Substitutions in a minibinder directed at an ASF1-like protein

The target was the putative anti-silencing protein ASF1-like protein from Metakinetoplastina.

Target sequence: MSIQPIVQLLEIELIGDNPSSYTQPMHWRMRLEALEALDDTISIAFVWVGSAASPNHDQVLDSFDVGPLAQGVTEFTMECDPPQVELVPTQEVLGVTILVISFQYREQEFLRVGYYTQVAYFDGRMNNCPPPVPQVELMGRFIAMPRPTVTVTPIAWNGGPSEGREALEPR

Starting minibinder sequence: SVRVHLVLSGIDLNDERAVAAALQRFYQAVNSLGLTQEEIRELIEEFLRMAEIARRQGKSLRVTVYERDGEVVVVFIIR

Predicted structure:
């Protein structure tokens, strides 16, 4: 059966320049709505997919706990570390991959937001003949904000009625 | 004269990693042809738009990058 998600993402924004320097931390603003109060935190993880062809190069850039959320709208900002270029296969540093933002409750992913990303040198001549060792301080990062991928997965929330809500229901 | 640089087909449009991998190959092809990064970003946006349309319609996406008389041509086909 479908389960209405108790937590919904209303807004997500990358604050600051886009493109930005590859080494610049990312500032994200989010608005979450909880349809009812939750007893535990929401865990939010930022994952840089270093190689789209291979999961062996995923980097968790940062992970945050938010809440426990009260019923209603909660707005917050987070500063996410940049990816470490050394953990990306050299031949895949430049070009396109994806940044994944994973939302979990009680270790269950209920929302997954992916942003396609482009990494390139600011100087176009360097993109045509890139140095054999990435010059990270000269590289830019672009996040394709208008077209996220969004995956909603039903999970077991609080169980709700276990606290006696079912027992109080009129027969 | 016509020189084909890339043909992409068979992309699993429901798999974000597969789309990212296809986009990486697309990027490498168009970057090798000397487009500006602004032009490349615009083409990536168009790729993503077409991929979403094809995905929602249950159709496939084919992308061809070729050069005709020194002009770069990118064709998106949803079928």
């Amino acid at each position: 059966m479908s389960i209405q998600p108790i937590v919904q993402l209303l807004e997500i924004e990358l604050i600051g320049d886009n493109p930005s320097s590859y080494t610049q931390p990312m500032h994200w603003r989010m608005r979450l709505e909880a349809l009812e109060a939750l007893d535990d935190t929401i865990s939010i993880a930022f994952v840089w997919v270093g190689s789209a062809a291979s999961p062996n190069h995923d980097q968790v850039l940062d992970s945050f706990d938010v809440g426990p959320l009260a019923q209603g709208v909660t707005e917050f900002t987070m500063e996410c570390d940049p990816p470490q270029v050394e953990l990306v296969p050299t031949q895949e540093v430049l070009g396109v991959t994806i940044l994944v933002i994973s939302f979990q409750y009680r270790e269950q992913e209920f929302l997954r937001v992916g942003y396609y990303t482009q990494v390139a040198y600011f100087d176009g001549r360097m993109n045509n003949c890139p140095p054999p060792v990435p010059q990270v301080e000269l590289m830019g990062r672009f996040i394709a904000m208008p077209r996220p991928t969004v995956t909603v997965t039903p999970i077991a929330w609080n169980g709700g009625p276990s606290e006696g809500r079912e027992a109080l229901e009129p027969r | 004269s016509v020189r084909v640089h890339l043909v992409l087909s068979g992309i699993d449009l429901n798999d974000e990693r597969a789309v990212a991998a296809a986009l990486q190959r697309f990027y490498q092809a168009v970057n090798s042809l000397g487009l500006t990064q602004e032009e490349i970003r615009e083409l990536i946006e168009e790729f993503l738009r077409m991929a979403e349309i094809a995905r929602r319609q249950g159709k496939s996406l084919r992308v061809t990058v070729y050069e005709r008389d020194g002009e770069v041509v990118v064709v998106f086909i949803i079928r």

All structures and outcomes described here were predicted by computation, and none was measured in an experiment.

The first mutant introduced V19I and Q24K into the binder, and the predicted complex was weaker than that of the starting design. In the first helix, position 19 rested against target Y116 as either valine or isoleucine. Q24 had hydrogen-bonded to the backbone of target L94 and V96; lysine kept the L94 bond but exchanged V96 for a backbone hydrogen bond and a salt bridge with target E92. Elsewhere, binder E45 lost its salt bridge to target R147 and binder I44 left target V96, which may have outweighed the gains. The starting sequence remained the working design.

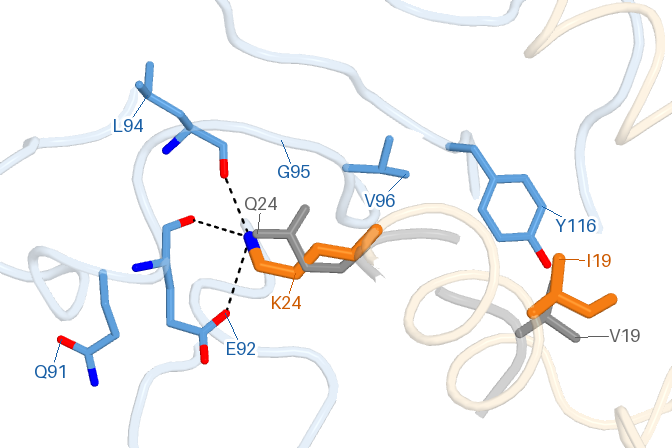
Binder substitutions Q24K and V19I, with old side chains in gray, new ones in orange, and target residues including E92, L94, V96 and Y116 in blue. These views use one predicted model apiece and draw its polar contacts as dashes; a bond that most other predictions lack is treated as absent in the text.

Computationally, the mutant carrying A20Y, A21Q and G34S bound much less favorably than the working design. Binder A20 had sat against target T97 and Y116, whereas A21 and the loop residue G34 only grazed the target. The mutant could not be placed reliably, so its contacts were unknown, but tyrosine may have been too large for the space that alanine occupied.

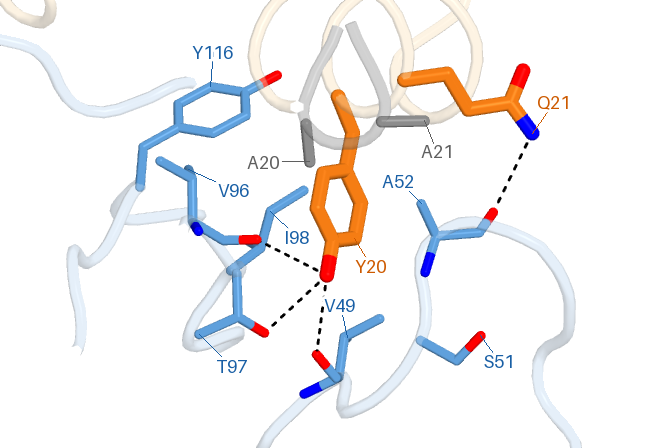
A20Y and A21Q beside target A52, T97, I98 and Y116.

The complex formed with the mutant bearing Q37L, I44R and R49L, all in the second helix, was likely far looser. Binder Q37 had hydrogen-bonded to target Q118, I44 had lain against target V96 and Q118, and R49 had touched target R147 despite their like charges. No dependable binding mode emerged. Losing a hydrogen bond and putting a charge in a nonpolar contact were both plausible costs.

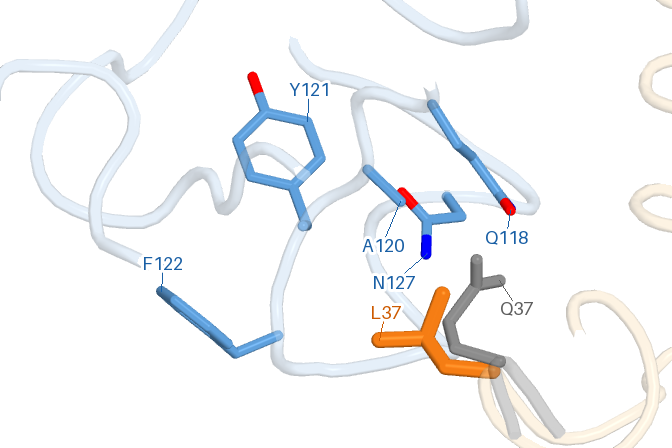
Q37L with target Q118, A120 and N127.

The sequence containing R17H, Q37M and R49Y was predicted to bind much more loosely. In the first helix, R17 had lain along target V49 and P55 and formed a salt bridge with target D58. Histidine, shorter and mostly neutral, would be a poor partner for that aspartate, and methionine lacks the amide of Q37. These explanations were inferences, since the mutant's position on the target was uncertain.

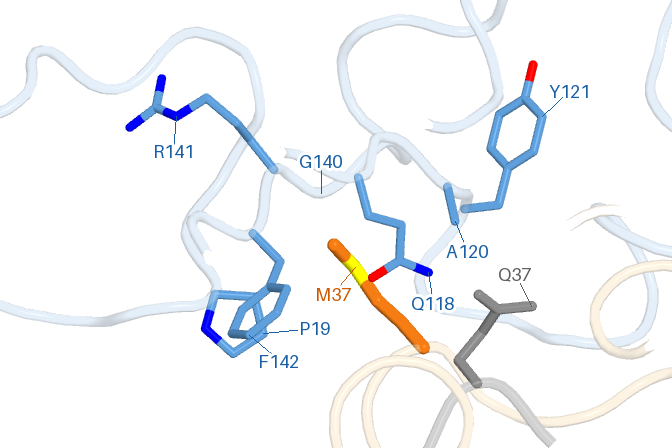
Q37M among target Q118, A120 and F142.

When A20F, Q37G and R49L were introduced, the modelled complex was far weaker. The mutant, which had no well-defined orientation, combined a ring at binder position 20 with removal of the side chain that had reached target Q118 from position 37. Glycine may also have destabilized the second helix.

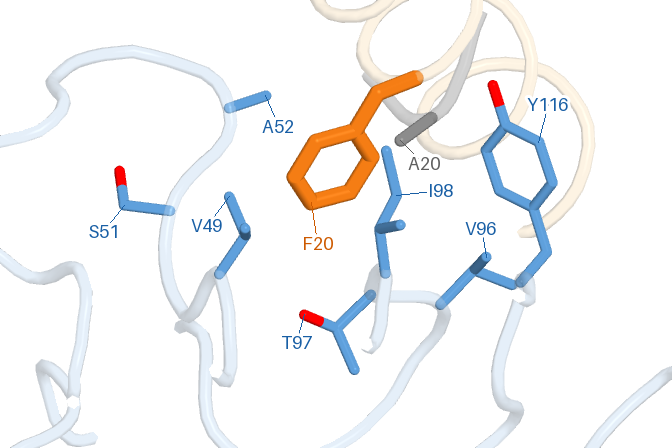
A20F near target V96, T97, I98 and Y116.

In the calculations, the binder carrying R17I, V19Y and I44L compared very unfavorably with the working design. Its new contacts could not be established. Isoleucine could not have preserved the salt bridge to target D58, and tyrosine added bulk where valine had met target Y116. Whether the conservative I44L contributed could not be separated from these larger changes.

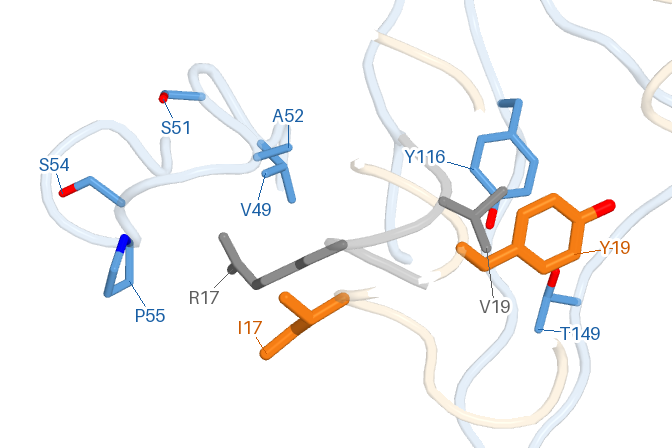
R17I and V19Y with target V49, P55 and Y116.

The mutant bearing A20F and I44N likely formed a much looser complex. Although no trustworthy arrangement was obtained, the result again suggested crowding at binder position 20. Asparagine offered another explanation, since it put a polar amide where binder I44 had made hydrophobic contact with target V96.

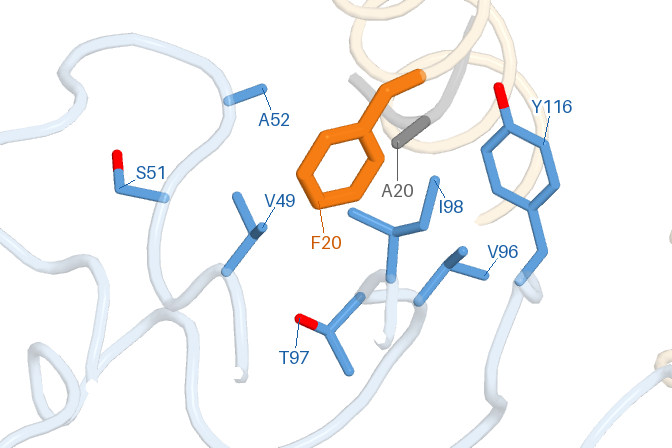
A20F alongside target A52, T97 and Y116.

The sequence containing Q24F, L48F and R49P was expected to bind far more loosely. Phenylalanine could not reproduce the hydrogen bonds from binder Q24 to the target backbone, and L48F enlarged a residue that had rested on target Y116. Proline, lacking a backbone amide hydrogen, may have distorted the second helix. The modelled placement was too uncertain to distinguish these possibilities.

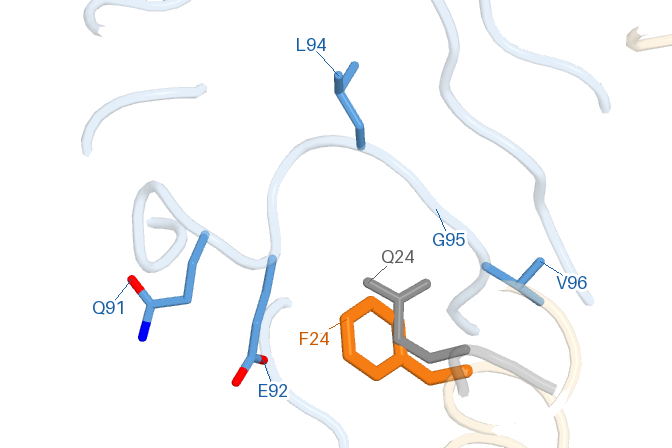
Q24F beside target E92, L94, G95 and V96.

With R17H and V19R introduced, the predicted complex was much weaker. An arginine at binder position 19 evidently did not compensate for the one removed from position 17. No reliable structure resulted, but loss of the pairing with target D58 and a long, charged side chain beside target Y116 could each have contributed.

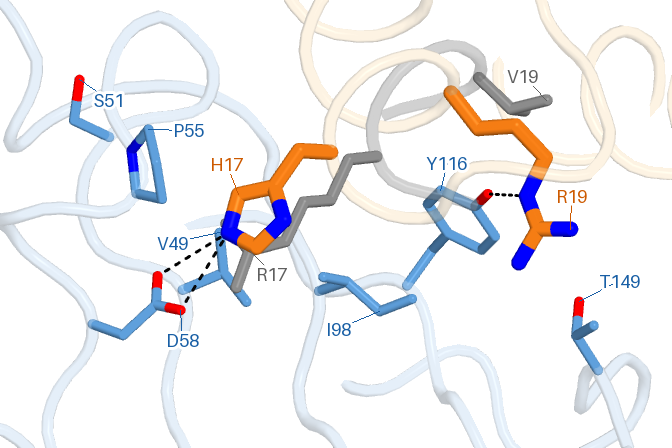
R17H and V19R with target P55, D58 and Y116.

Computed binding of the mutant carrying R17P, V19N and N31D was far less favorable than that of the working design. Its binding mode was unresolved. Proline removed the charge facing target D58, and asparagine made the neighbor of target Y116 polar. Binder N31 had hydrogen-bonded to the backbone of target N127, a bond that aspartate might not sustain because its side chain normally cannot act as a donor.

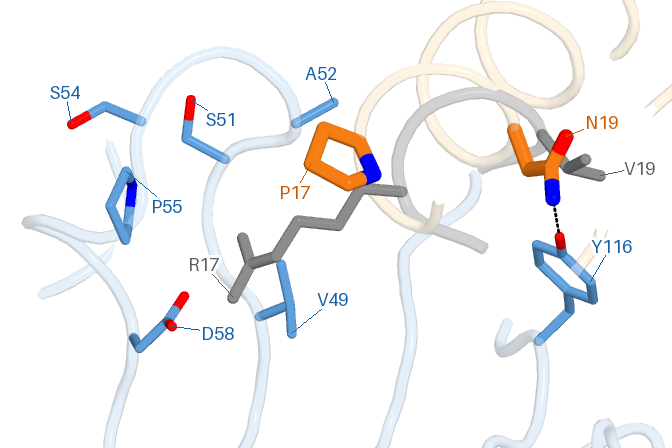
R17P and V19N near target V49, P55, D58 and Y116.

The complex between the target and the binder bearing R17L, L23F and R49P was likely far looser. Binder L23 had fitted against target V96 and Y116, where a rigid ring might have been awkward. However, this mutant also lost R17 and carried a proline within a helix, and without a credible placement no single cause could be identified.

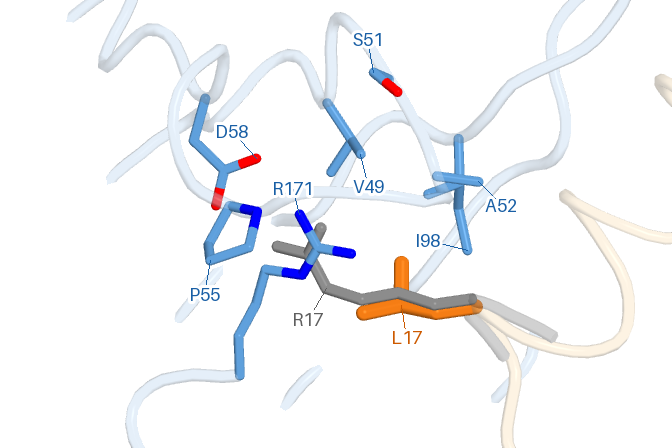
R17L among target V49, P55 and D58.

The sequence containing E16H, G34L and I44M bound much more loosely in the prediction. In the first helix, E16 had formed a salt bridge with target R112, touched target I98 and hydrogen-bonded to target T149. Of these partners, histidine retained only T149. Binder L34 made no persistent contact, and M44 met target V96 and Q118 as isoleucine had. The lost charge pair was thus the most evident explanation, though it was not tested alone. The working design was still the starting sequence.

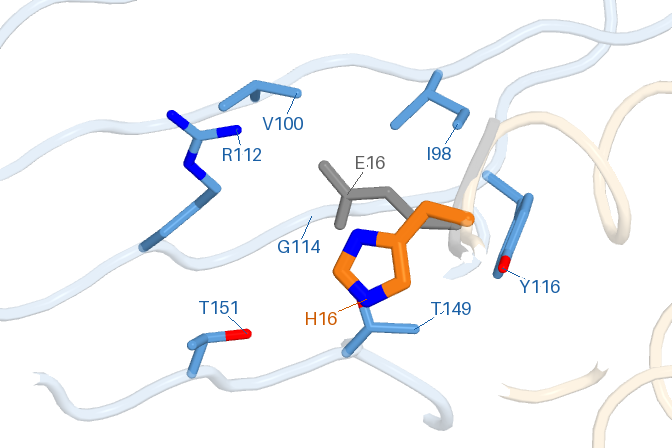
E16H with target I98, R112 and T149.

When A21K, Q24K and R41A were introduced, the predicted complex was tighter. Binder K21 leaned on target A52, which alanine had scarcely reached, and K24 again formed a salt bridge with target E92 and hydrogen bonds to the backbone of target E92 and L94. In the second helix, R41 had rested on target F142, whereas A41 bonded through its backbone to target Q118. Binder E16 and R17 also gained hydrogen bonds, to target Y116 and S51 respectively. Because Q24K had made the same contacts in the weaker first mutant, they could not by themselves account for the outcome. All three substitutions entered the working design.

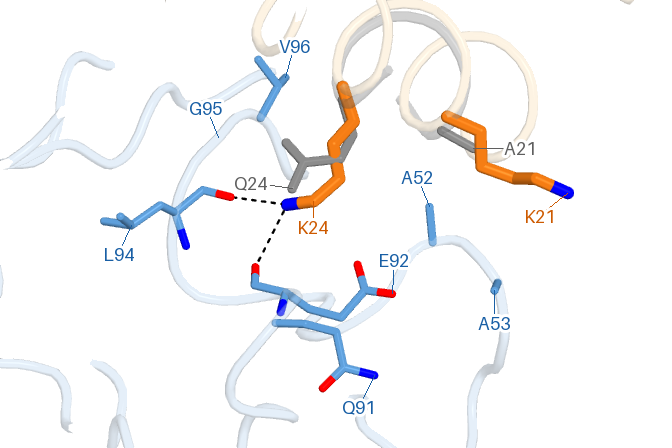
Q24K and A21K beside target A52, E92 and L94.

Computationally, the mutant carrying V2E and E45L bound favorably compared with this new working design. Position 2, in the binder's first strand, had no lasting target contact before or after. Binder E45, originally paired with target R147, by now only touched target P146. Leucine extended across target F142, A144 and P146, a nonpolar patch that probably suited it better than a carboxylate. The contacts pointed to E45L, although an effect of V2E was not excluded, and both were carried forward.

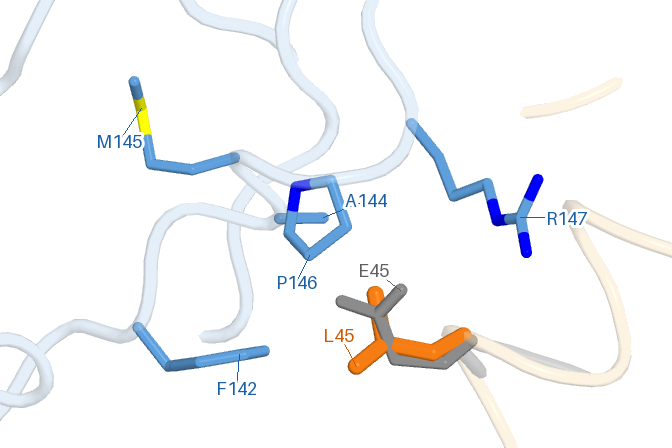
E45L with target F142, A144 and P146.

The complex formed by the mutant bearing A20L, Q37V and I44N was likely much looser than with the updated working design. Binder L20 kept target Y116 but exchanged target I98 for A52, V96 and T97. Meanwhile, binder K21 left target A52 and K24 lost its bond to the backbone of target E92, suggesting that leucine had shifted the first helix. Binder V37 touched target F142 but gave up hydrogen bonding to target Q118, and N44 replaced packing against that glutamine with a hydrogen bond. None of these substitutions was retained.

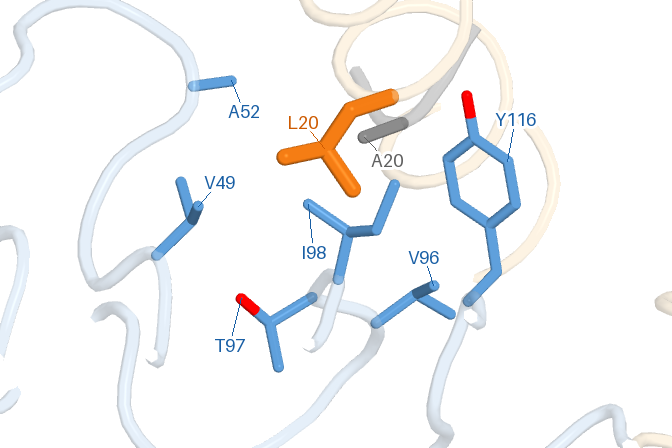
A20L among target A52, V96, T97 and Y116.

The best design overall carried V2E, A21K, Q24K, R41A and E45L. It had a confidently modelled interface and was predicted to bind far better than the starting design.

Final sequence: SERVHLVLSGIDLNDERAVAKALKRFYQAVNSLGLTQEEIAELILEFLRMAEIARRQGKSLRVTVYERDGEVVVVFIIR

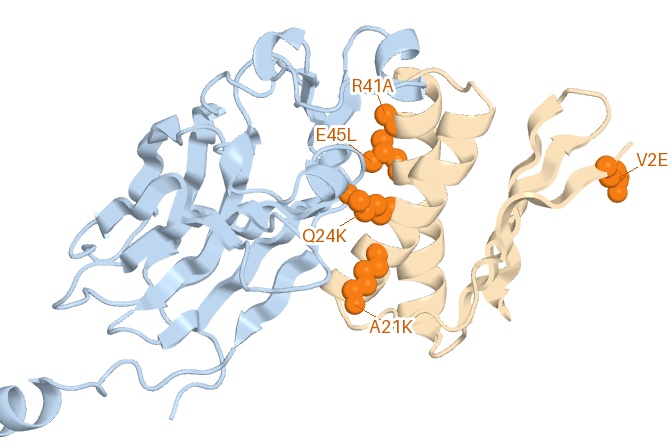
The final complex, with the target in pale blue, the binder in pale orange and side chains that differ from the start as orange spheres.

Taken together, the predictions favored a binder whose helices combined nonpolar packing with complementary charges. In the first helix, this meant an acidic residue at position 16 for target R112, arginine at 17 for target D58, and compact nonpolar V19, A20 and L23 around target Y116. Lysines at 21 and 24, facing target A52 and E92, were favored together with alanine at 41. In the second helix, the preferred design had glutamine at 37 and isoleucine at 44 against target Q118, leucine at 45 on the patch around target F142, and leucine at 48 beside target Y116. The predictions argued against enlarging binder positions 19 or 20, removing the charges at 16 or 17, replacing Q37 or I44, and placing proline in the helices, although each of these changes was examined only in combination with others.